Target, a universal stress protein from Fructilactobacillus: MYNEYKNILAPVDGSKYAEAAVAKAAEVAIRNEGRLDILSVINTTSFGFTYGVLSDDAITQIVDGELDYLKDLVKKISTKTGFENIHMHVRFGNPKNVITYDFPKDYHTDLIMMGATGKSAAERLLVGSTASYVNSHAKCDVMIVRTSLKNQPITK

Starting binder, a 92-residue minibinder: SLSKAEKIQKAREAYAPILQKQIMDIIFGSGSLGSSGYGGEDDEMFMLNKLKKALKLKSKLKKAETEEEAEKLFKEAMEAADEYYYLKALRQ

Modelled complex:
């Protein structure tokens, strides 16, 4: 009963590292008979939102793209594992705040599992700014995922 | 004695800021969506669908060719806004 994780959050951004984190999070949720929440945060602090450069059509395409991506990811995981207690979320905001504070408060997250780096597929030597912030400020356990399900290096 | 073009431009100028406020309220409010004990995923998906509808109505308003078309689009947006603000009020 110790260290039981029932409410697992896996933030995603389309990177191989984030997808590896989701795959591991699903296995953790299965073993703990818990729920997996997959979250995409549309960053409103980005240049396009801050300076109003994004058109209404671009915003719609971003939202639809994120929803389609998450649906595909959930389908791949559920088909491969049979795990059905997996839920997708799209939120707007500052990813650091949403992942660290807002989402865990709303869903009572007890474990955050995230990739070490984001979309750029940056080198394994650096932890991305979002992952670093979450690891330093989260009130629940955080796992920074660097390896595949078989604990092998993630290939590009 | 306003021309047809002047009437449609005046309608757009009246309606567009209201639609823009709805869009911004959804975008900049969604990160804290459940901070006051709000319900589950269904409300999140309803909010995203309302955002997409508001964006589509704003785009159609920019392309409206008659005052009647602009008024119809605005009424659709106001109906969506009433539902949105009602749900937001229940969270507080």
């Amino acid at each position: 009963m110790y260290n039981e994780y029932k409410n697992i959050l896996a933030p995603v951004d389309g990177s191989k590292y984030a997808e590896a984190a989701v795959a591991k999070a699903a296995e953790v949720a299965i073993r703990n008979e818990g729920r997996l929440d997959i979250l995409s945060v549309i960053n409103t602090t980005s240049f396009g939102f801050t300076y109003g450069v994004l058109s209404d059509d671009a915003i719609t395409q971003i939202v639809d793209g994120e929803l389609d991506y998450l649906k595909d990811l959930v389908k791949k995981i559920s088909t491969k594992t049979g795990f059905e207690n997996i839920h997708m979320h799209v939120r707007f905001g500052n990813p650091k705040n949403v992942i660290t504070y807002d989402f865990p408060k709303d869903y009572h997250t007890d474990l955050i599992m995230m990739g070490a780096t984001g979309k750029s597929a940056a080198e394994r030597l650096l932890v991305g700014s979002t992952a670093s912030y979450v690891n330093s400020h989260a009130k629940c356990d955080v796992m920074i995922v660097r390896t595949s399900l078989k604990n092998q290096p993630i290939t590009k | 004695s306003l021309s047809k073009a002047e009437k449609i431009q005046k309608a757009r100028e009246a309606y567009a800021p209201i639609l823009q406020k709805q869009i911004m309220d959804i975008i900049f409010g969604s990160g804290s969506l459940g901070s006051s004990g709000y319900g589950g995923e269904d409300d999140e998906m309803f909010m995203l669908n309302k955002l997409k509808k508001a964006l589509k109505l704003k785009s159609k308003l920019k392309k409206a060719e008659t005052e009647e078309e602009a008024e119809k689009l605005f009424k659709e947006a106001m109906e969506a806004a009433d539902e949105y603000y009602y749900l937001k009020a229940l969270r507080q």

The site spans a target helix bearing Asp56, Ile59, Val63, Asp64 and Leu67, a strand from His87 to Phe92, and a helix bearing Asp106 and Tyr107. The binder meets it with two helices and the loop between them. All structures and binding outcomes here are computed, not measured. Each mutant is built on the best design so far, the incumbent.

## Positions 32, 44 and 58

Binder Ser32 grazes target Asp102. Binder Glu44 hydrogen-bonds to target His89 and Tyr107 and salt-bridges Arg91, while binder Lys58 salt-bridges target Asp56. How do p.Ser32His, p.Glu44Asp and p.Lys58His alter recognition?

Predicted recognition improves, and all three carry forward. Asp44 keeps the His89 bond and the salt bridge while nestling against all three partners. His58 hydrogen-bonds to Asp56, and binder Lys62 takes over that salt bridge. The shorter acid may fit more snugly, but no change is isolated.

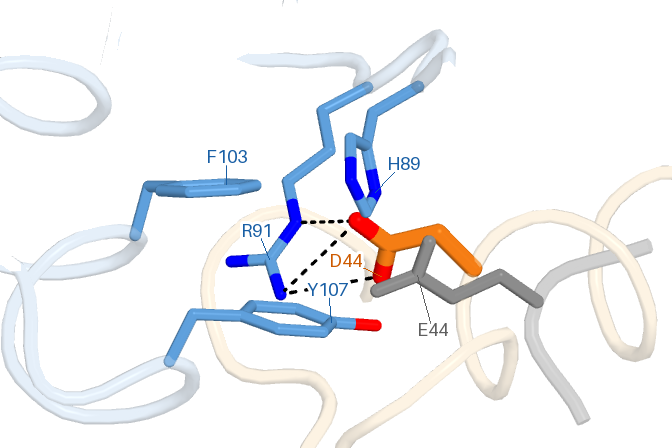
The p.Glu44Asp change beside target His89, Arg91, Phe103 and Tyr107, with old side chain gray, new orange and target residues blue. The close-ups each come from a single predicted structure, whose polar contacts are dashed; some don't hold up in repeat predictions, and the text doesn't count them.

## Position 58

Binder His58 both hydrogen-bonds to and rests against target Asp56. Is my colleague right that p.His58Asn binds more poorly?

Yes, by this prediction. Asparagine keeps the bond but loses the packing, and binder Ser59 loses its backbone bond to Asp56. The ring may help a little here.

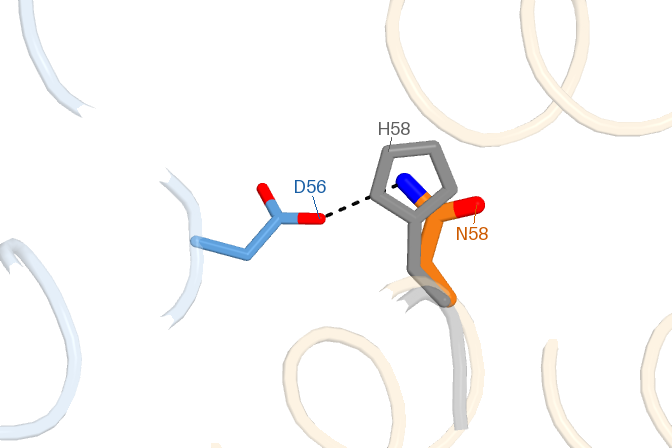
The p.His58Asn change beside target Asp56.

## Positions 28, 41 and 55

Binder Phe28 leans on target Thr44, binder Glu41 brushes target Tyr107, and binder Leu55 contacts target Asp56 and Ile59. Would we regret ordering p.Phe28Met, p.Glu41Val and p.Leu55Ala together?

Probably, as predicted binding worsens. Met28 still reaches Thr44, Val41 makes no lasting contact, and Ala55 falls short of Ile59. That lost hydrophobic contact is one plausible cause.

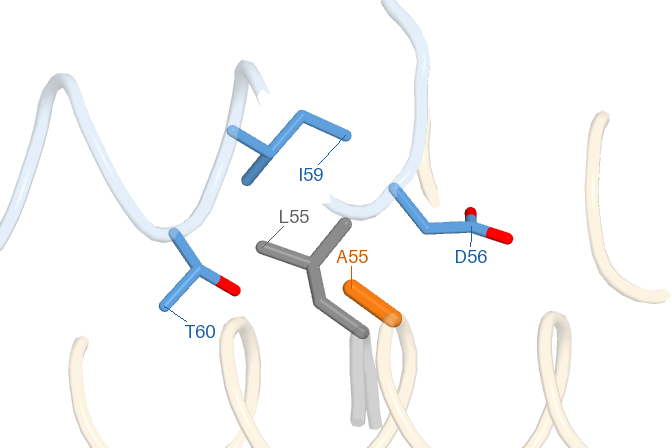
The p.Leu55Ala change beside target Asp56, Ile59 and Thr60.

## Positions 52 and 54

In the binder's second helix, Lys52 lies on target Val63 and salt-bridges Asp64, while Ala54 has no steady partner. Is the p.Lys52Arg, p.Ala54Ile mutant predicted to be the better binder?

Yes, and it becomes the incumbent. Arg52 keeps both contacts and also reaches Leu67, so its length probably suits a greasy patch bordered by an acid. Ile54 stays off the target, though it could contribute indirectly.

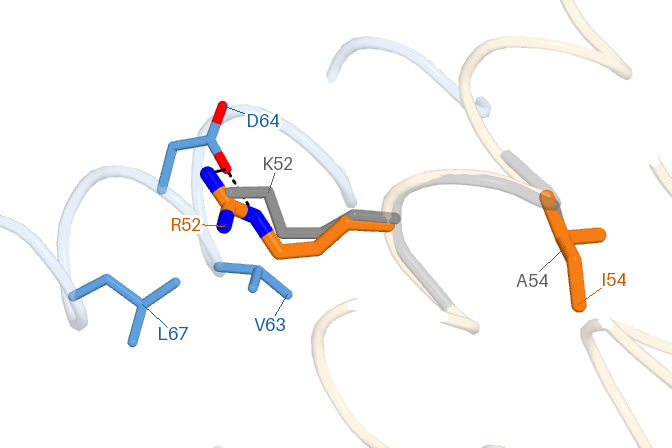
The p.Lys52Arg and p.Ala54Ile changes with target Val63, Asp64 and Leu67.

## Positions 42, 44 and 48

Binder Asp42 skims target His87, binder Asp44 engages target His89, Arg91 and Tyr107, and binder Leu48 sits on target Val63, Leu67 and Val90. What is the verdict on p.Asp42Thr, p.Asp44Ser and p.Leu48Phe?

Very unfavorable, with far weaker predicted binding. The binder shifts, Thr42 and Ser44 hold nothing steadily, and Phe48 misses Val90. Lost charge at 44 and extra bulk at 48 may both contribute.

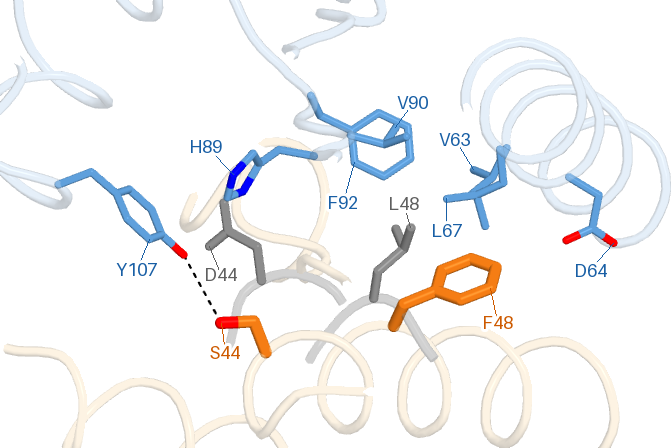
The p.Leu48Phe and p.Asp44Ser changes with target Val63, Leu67, His89, Val90 and Tyr107.

## Positions 20, 34 and 41

Binder Gln20 and Gly34 lightly touch target Asp56 and Asp106 respectively, and binder Glu41 rests on target His87. What do p.Gln20Arg, p.Gly34Arg and p.Glu41Gln do to recognition?

Predicted recognition is about the same, so the incumbent stays. Arg20 bonds to the backbone of target Gly52 and Leu54 and salt-bridges Asp56, but binder Lys62 loses its bridge there, perhaps cancelling the gain. Arg34 and Gln41 only skim the surface.

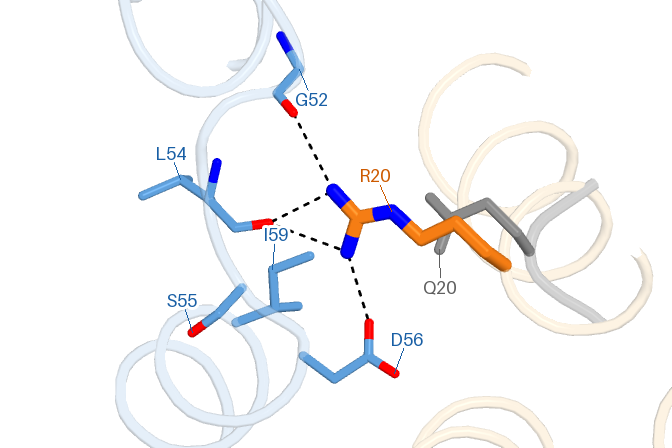
The p.Gln20Arg change with target Gly52, Leu54 and Asp56.

## Positions 27, 28 and 55

Binder Ile27 contacts target Phe49, Ile59 and Phe92; binder Phe28, target Thr44 and Phe49; and binder Leu55, target Asp56 and Ile59. My colleague expects p.Ile27Leu, p.Phe28Val and p.Leu55Met to weaken binding. Do you agree?

The prediction does, by a wide margin. Leu27 keeps its partners, but Val28 hardly reaches Thr44 and Met55 leaves Asp56. Shape may matter beyond hydrophobicity, though these contacts do not explain so large a drop.

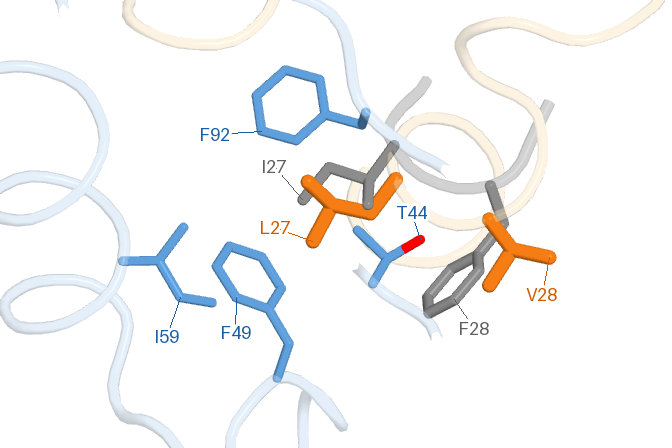
The p.Ile27Leu and p.Phe28Val changes with target Thr44, Phe49, Ile59 and Phe92.

## Positions 32 and 48

Binder His32 now rests on target Asp102, and binder Leu48 covers target Val63, Leu67 and Val90. Would p.His32Tyr with p.Leu48Arg be an order to regret?

Very likely: predicted binding is far worse, and no reliable arrangement of the complex emerges. Forcing a charge onto that hydrophobic patch is the natural suspect, although Tyr32 cannot be cleared.

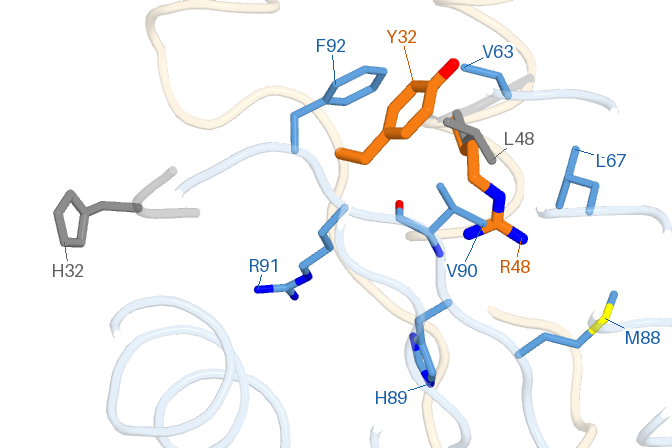
The p.His32Tyr and p.Leu48Arg changes laid onto the incumbent's pose, with target Val63, Leu67, Val90 and Arg91.

## Position 58 again

Binder His58 still bonds to and lies against target Asp56. With Arg52 and Ile54 present, is p.His58Asn predicted to bind better than the incumbent?

No, comparably, and histidine stays. Asn58 again keeps only the hydrogen bond, but binder Ser59 now gains one to target Asp57. The ring's advantage seems to depend on context.

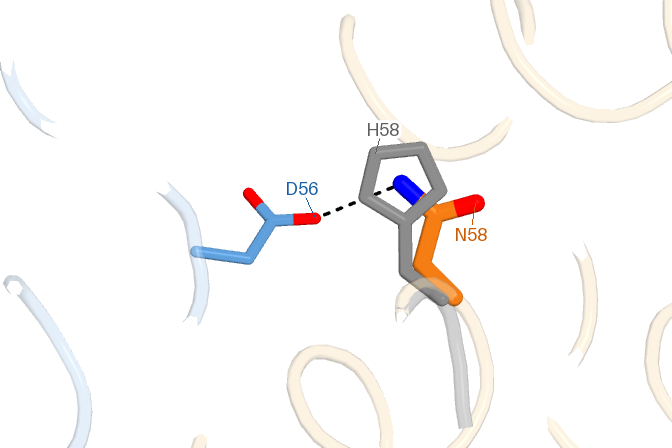
The p.His58Asn change next to target Asp56.

## Position 42

Binder Asp42, in the loop, only brushes target His87. What is the verdict on p.Asp42Glu?

Indifferent, with no real change predicted, so it is not kept. Glu42 finds no steady partner, suggesting that this position contributes little.

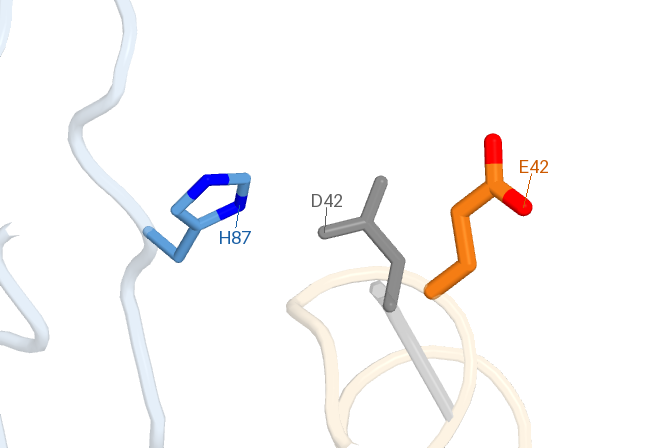
The p.Asp42Glu change near target His87.

## Positions 32, 44 and 75

Binder His32 touches target Asp102, binder Asp44 holds target His89, Arg91 and Tyr107, and binder Lys75, in the third helix, has no target partner. How do p.His32Ser, p.Asp44Asn and p.Lys75Ile affect recognition?

Predicted recognition worsens sharply. Ser32 and Asn44 make only glancing contacts, and Ile75 none. Asparagine matches aspartate in size but lacks its charge, so the lost salt bridge and hydrogen bonds are a likely cause.

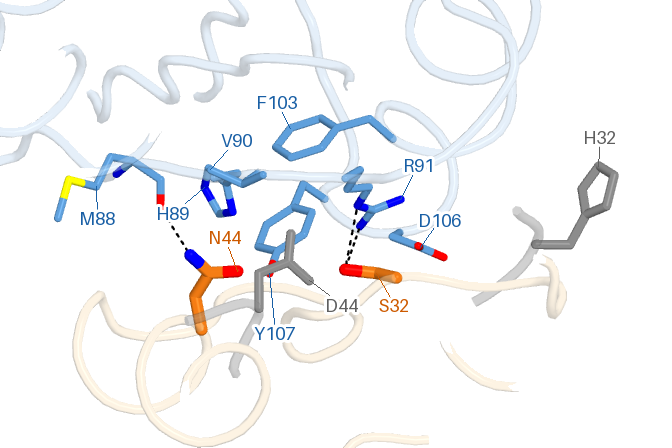
The p.Asp44Asn and p.His32Ser changes with target His89, Arg91, Asp106 and Tyr107.

## Positions 48 and 91

Binder Leu48 lies on target Val63, Leu67 and Val90, and the binder's own Arg91 grazes target Asp106 and Tyr107. Is my colleague right to expect poorer binding from p.Leu48Phe with p.Arg91Lys?

Yes, predicted binding falls. Phe48 trades Leu67 for Phe92, Lys91 loses touch, and binder Arg52 comes off Val63. The bulky ring may unsettle its neighbors.

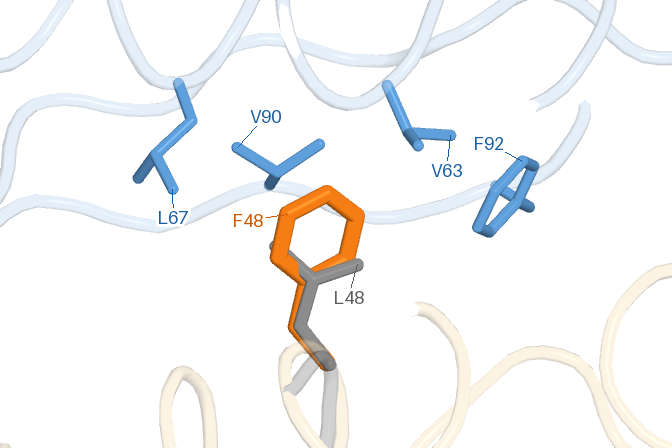
The p.Leu48Phe change with target Val63, Leu67, Val90 and Phe92.

## Positions 33, 45 and 58

Binder Leu33, Met45 and His58 lean on target Arg91, Leu67 and Asp56 respectively. Would we regret p.Leu33Ser, p.Met45Phe and p.His58Gln?

Not really: predicted binding is comparable, and the incumbent stands. Ser33 moves to target Asp102 and Lys105, while Phe45 and Gln58 make only faint contact. New bonds from binder Asp42 to target His87 and binder Ser59 to target Asp57 may compensate.

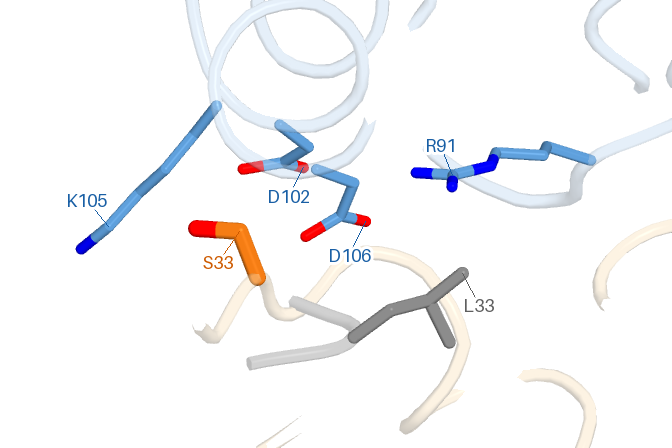
The p.Leu33Ser change with target Arg91, Asp102, Lys105 and Asp106.

## Positions 34 and 44

Binder Gly34 skims target Asp106, and binder Asp44 bonds with target His89, Arg91 and Tyr107. Is the p.Gly34Ser, p.Asp44Gln mutant predicted to be the better binder?

No, far worse. Gln44 retains only Tyr107, and Ser34 has no steady contact. Every neutral replacement at 44 has accompanied a large drop, which implicates the charge, although none comes alone.

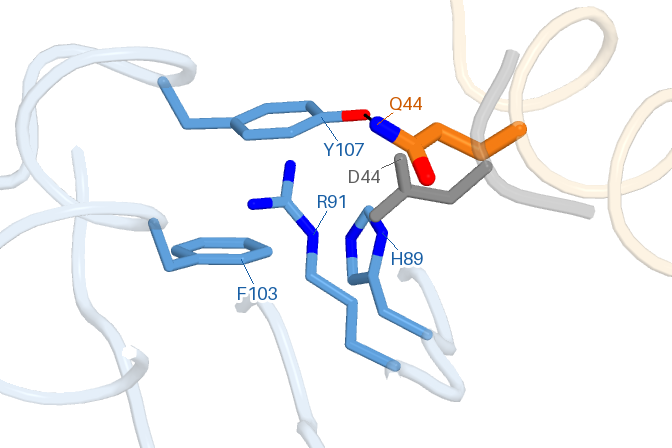
The p.Asp44Gln change with target His89, Arg91, Phe103 and Tyr107.

## Position 28

Binder Phe28, in the first helix, rests against target Thr44 and Phe49. What is the verdict on p.Phe28Glu?

Favorable: predicted binding strengthens, and this becomes the incumbent. Glu28 holds no target residue, but binder Ser30 and Gly31 regain hydrogen bonds to target Phe92 and Arg91. The loop may settle better with a polar residue here. Lost phenylalanine contacts therefore seem a poor explanation for the Met28 and Val28 mutants' decline.

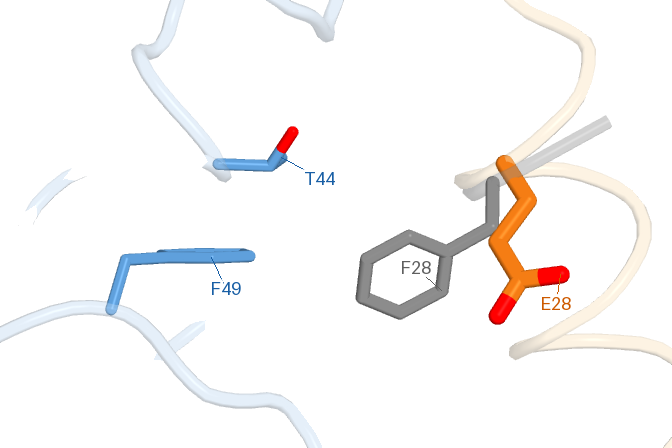
The p.Phe28Glu change near target Thr44 and Phe49.

## Positions 41 and 55

Binder Glu41 rests on target His87, and binder Leu55 on target Asp56 and Ile59. How do p.Glu41Ala and p.Leu55Met alter recognition?

Predicted recognition worsens. Ala41 only brushes the target, Met55 again leaves Asp56, and binder Ser35 loses a bond to target Asp106. Leucine's branched shape may fit best, though either change could be responsible.

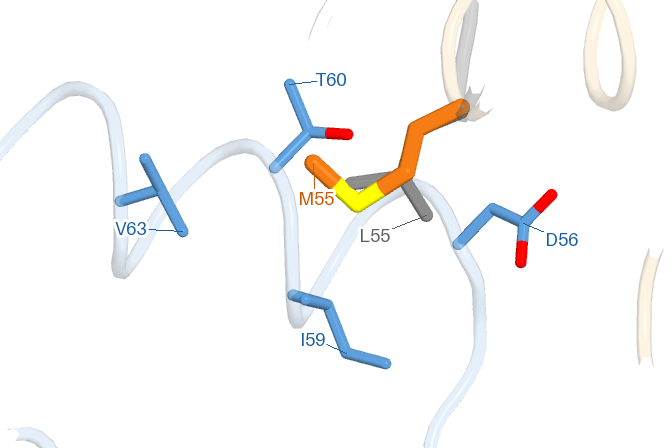
The p.Leu55Met change with target Asp56, Ile59, Thr60 and Val63.

## What the target wants

The best design carries p.Phe28Glu, p.Ser32His, p.Glu44Asp, p.Lys52Arg, p.Ala54Ile and p.Lys58His. It has a confidently modelled interface and is predicted to bind far better than the start.

Final binder: SLSKAEKIQKAREAYAPILQKQIMDIIEGSGHLGSSGYGGEDDDMFMLNKLRKILKLHSKLKKAETEEEAEKLFKEAMEAADEYYYLKALRQ

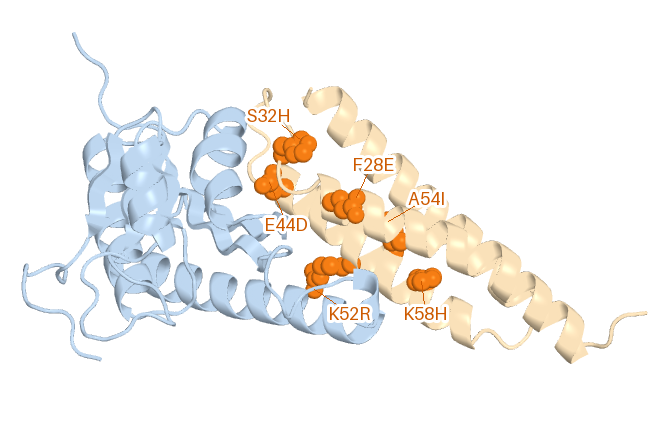
The final complex, target pale blue and binder pale orange, with side chains that differ from the start as orange spheres.

The predictions favor a short acid at binder position 44, facing target His89, Arg91 and Tyr107. They favor branched aliphatic residues at binder 27, 48 and 55, covering target Ile59, Val63, Leu67, Val90 and Phe92, and arginine at binder 52, reaching target Asp64. Binder 58 suits a hydrogen-bonding partner for target Asp56, while glutamate at binder 28 accompanies a loop bonded to the target's strand.

They disfavor a neutral residue at binder 44, an aromatic or positively charged one at 48, and alanine or methionine at 55. These warnings remain inferences, since each rests on mutants with several changes.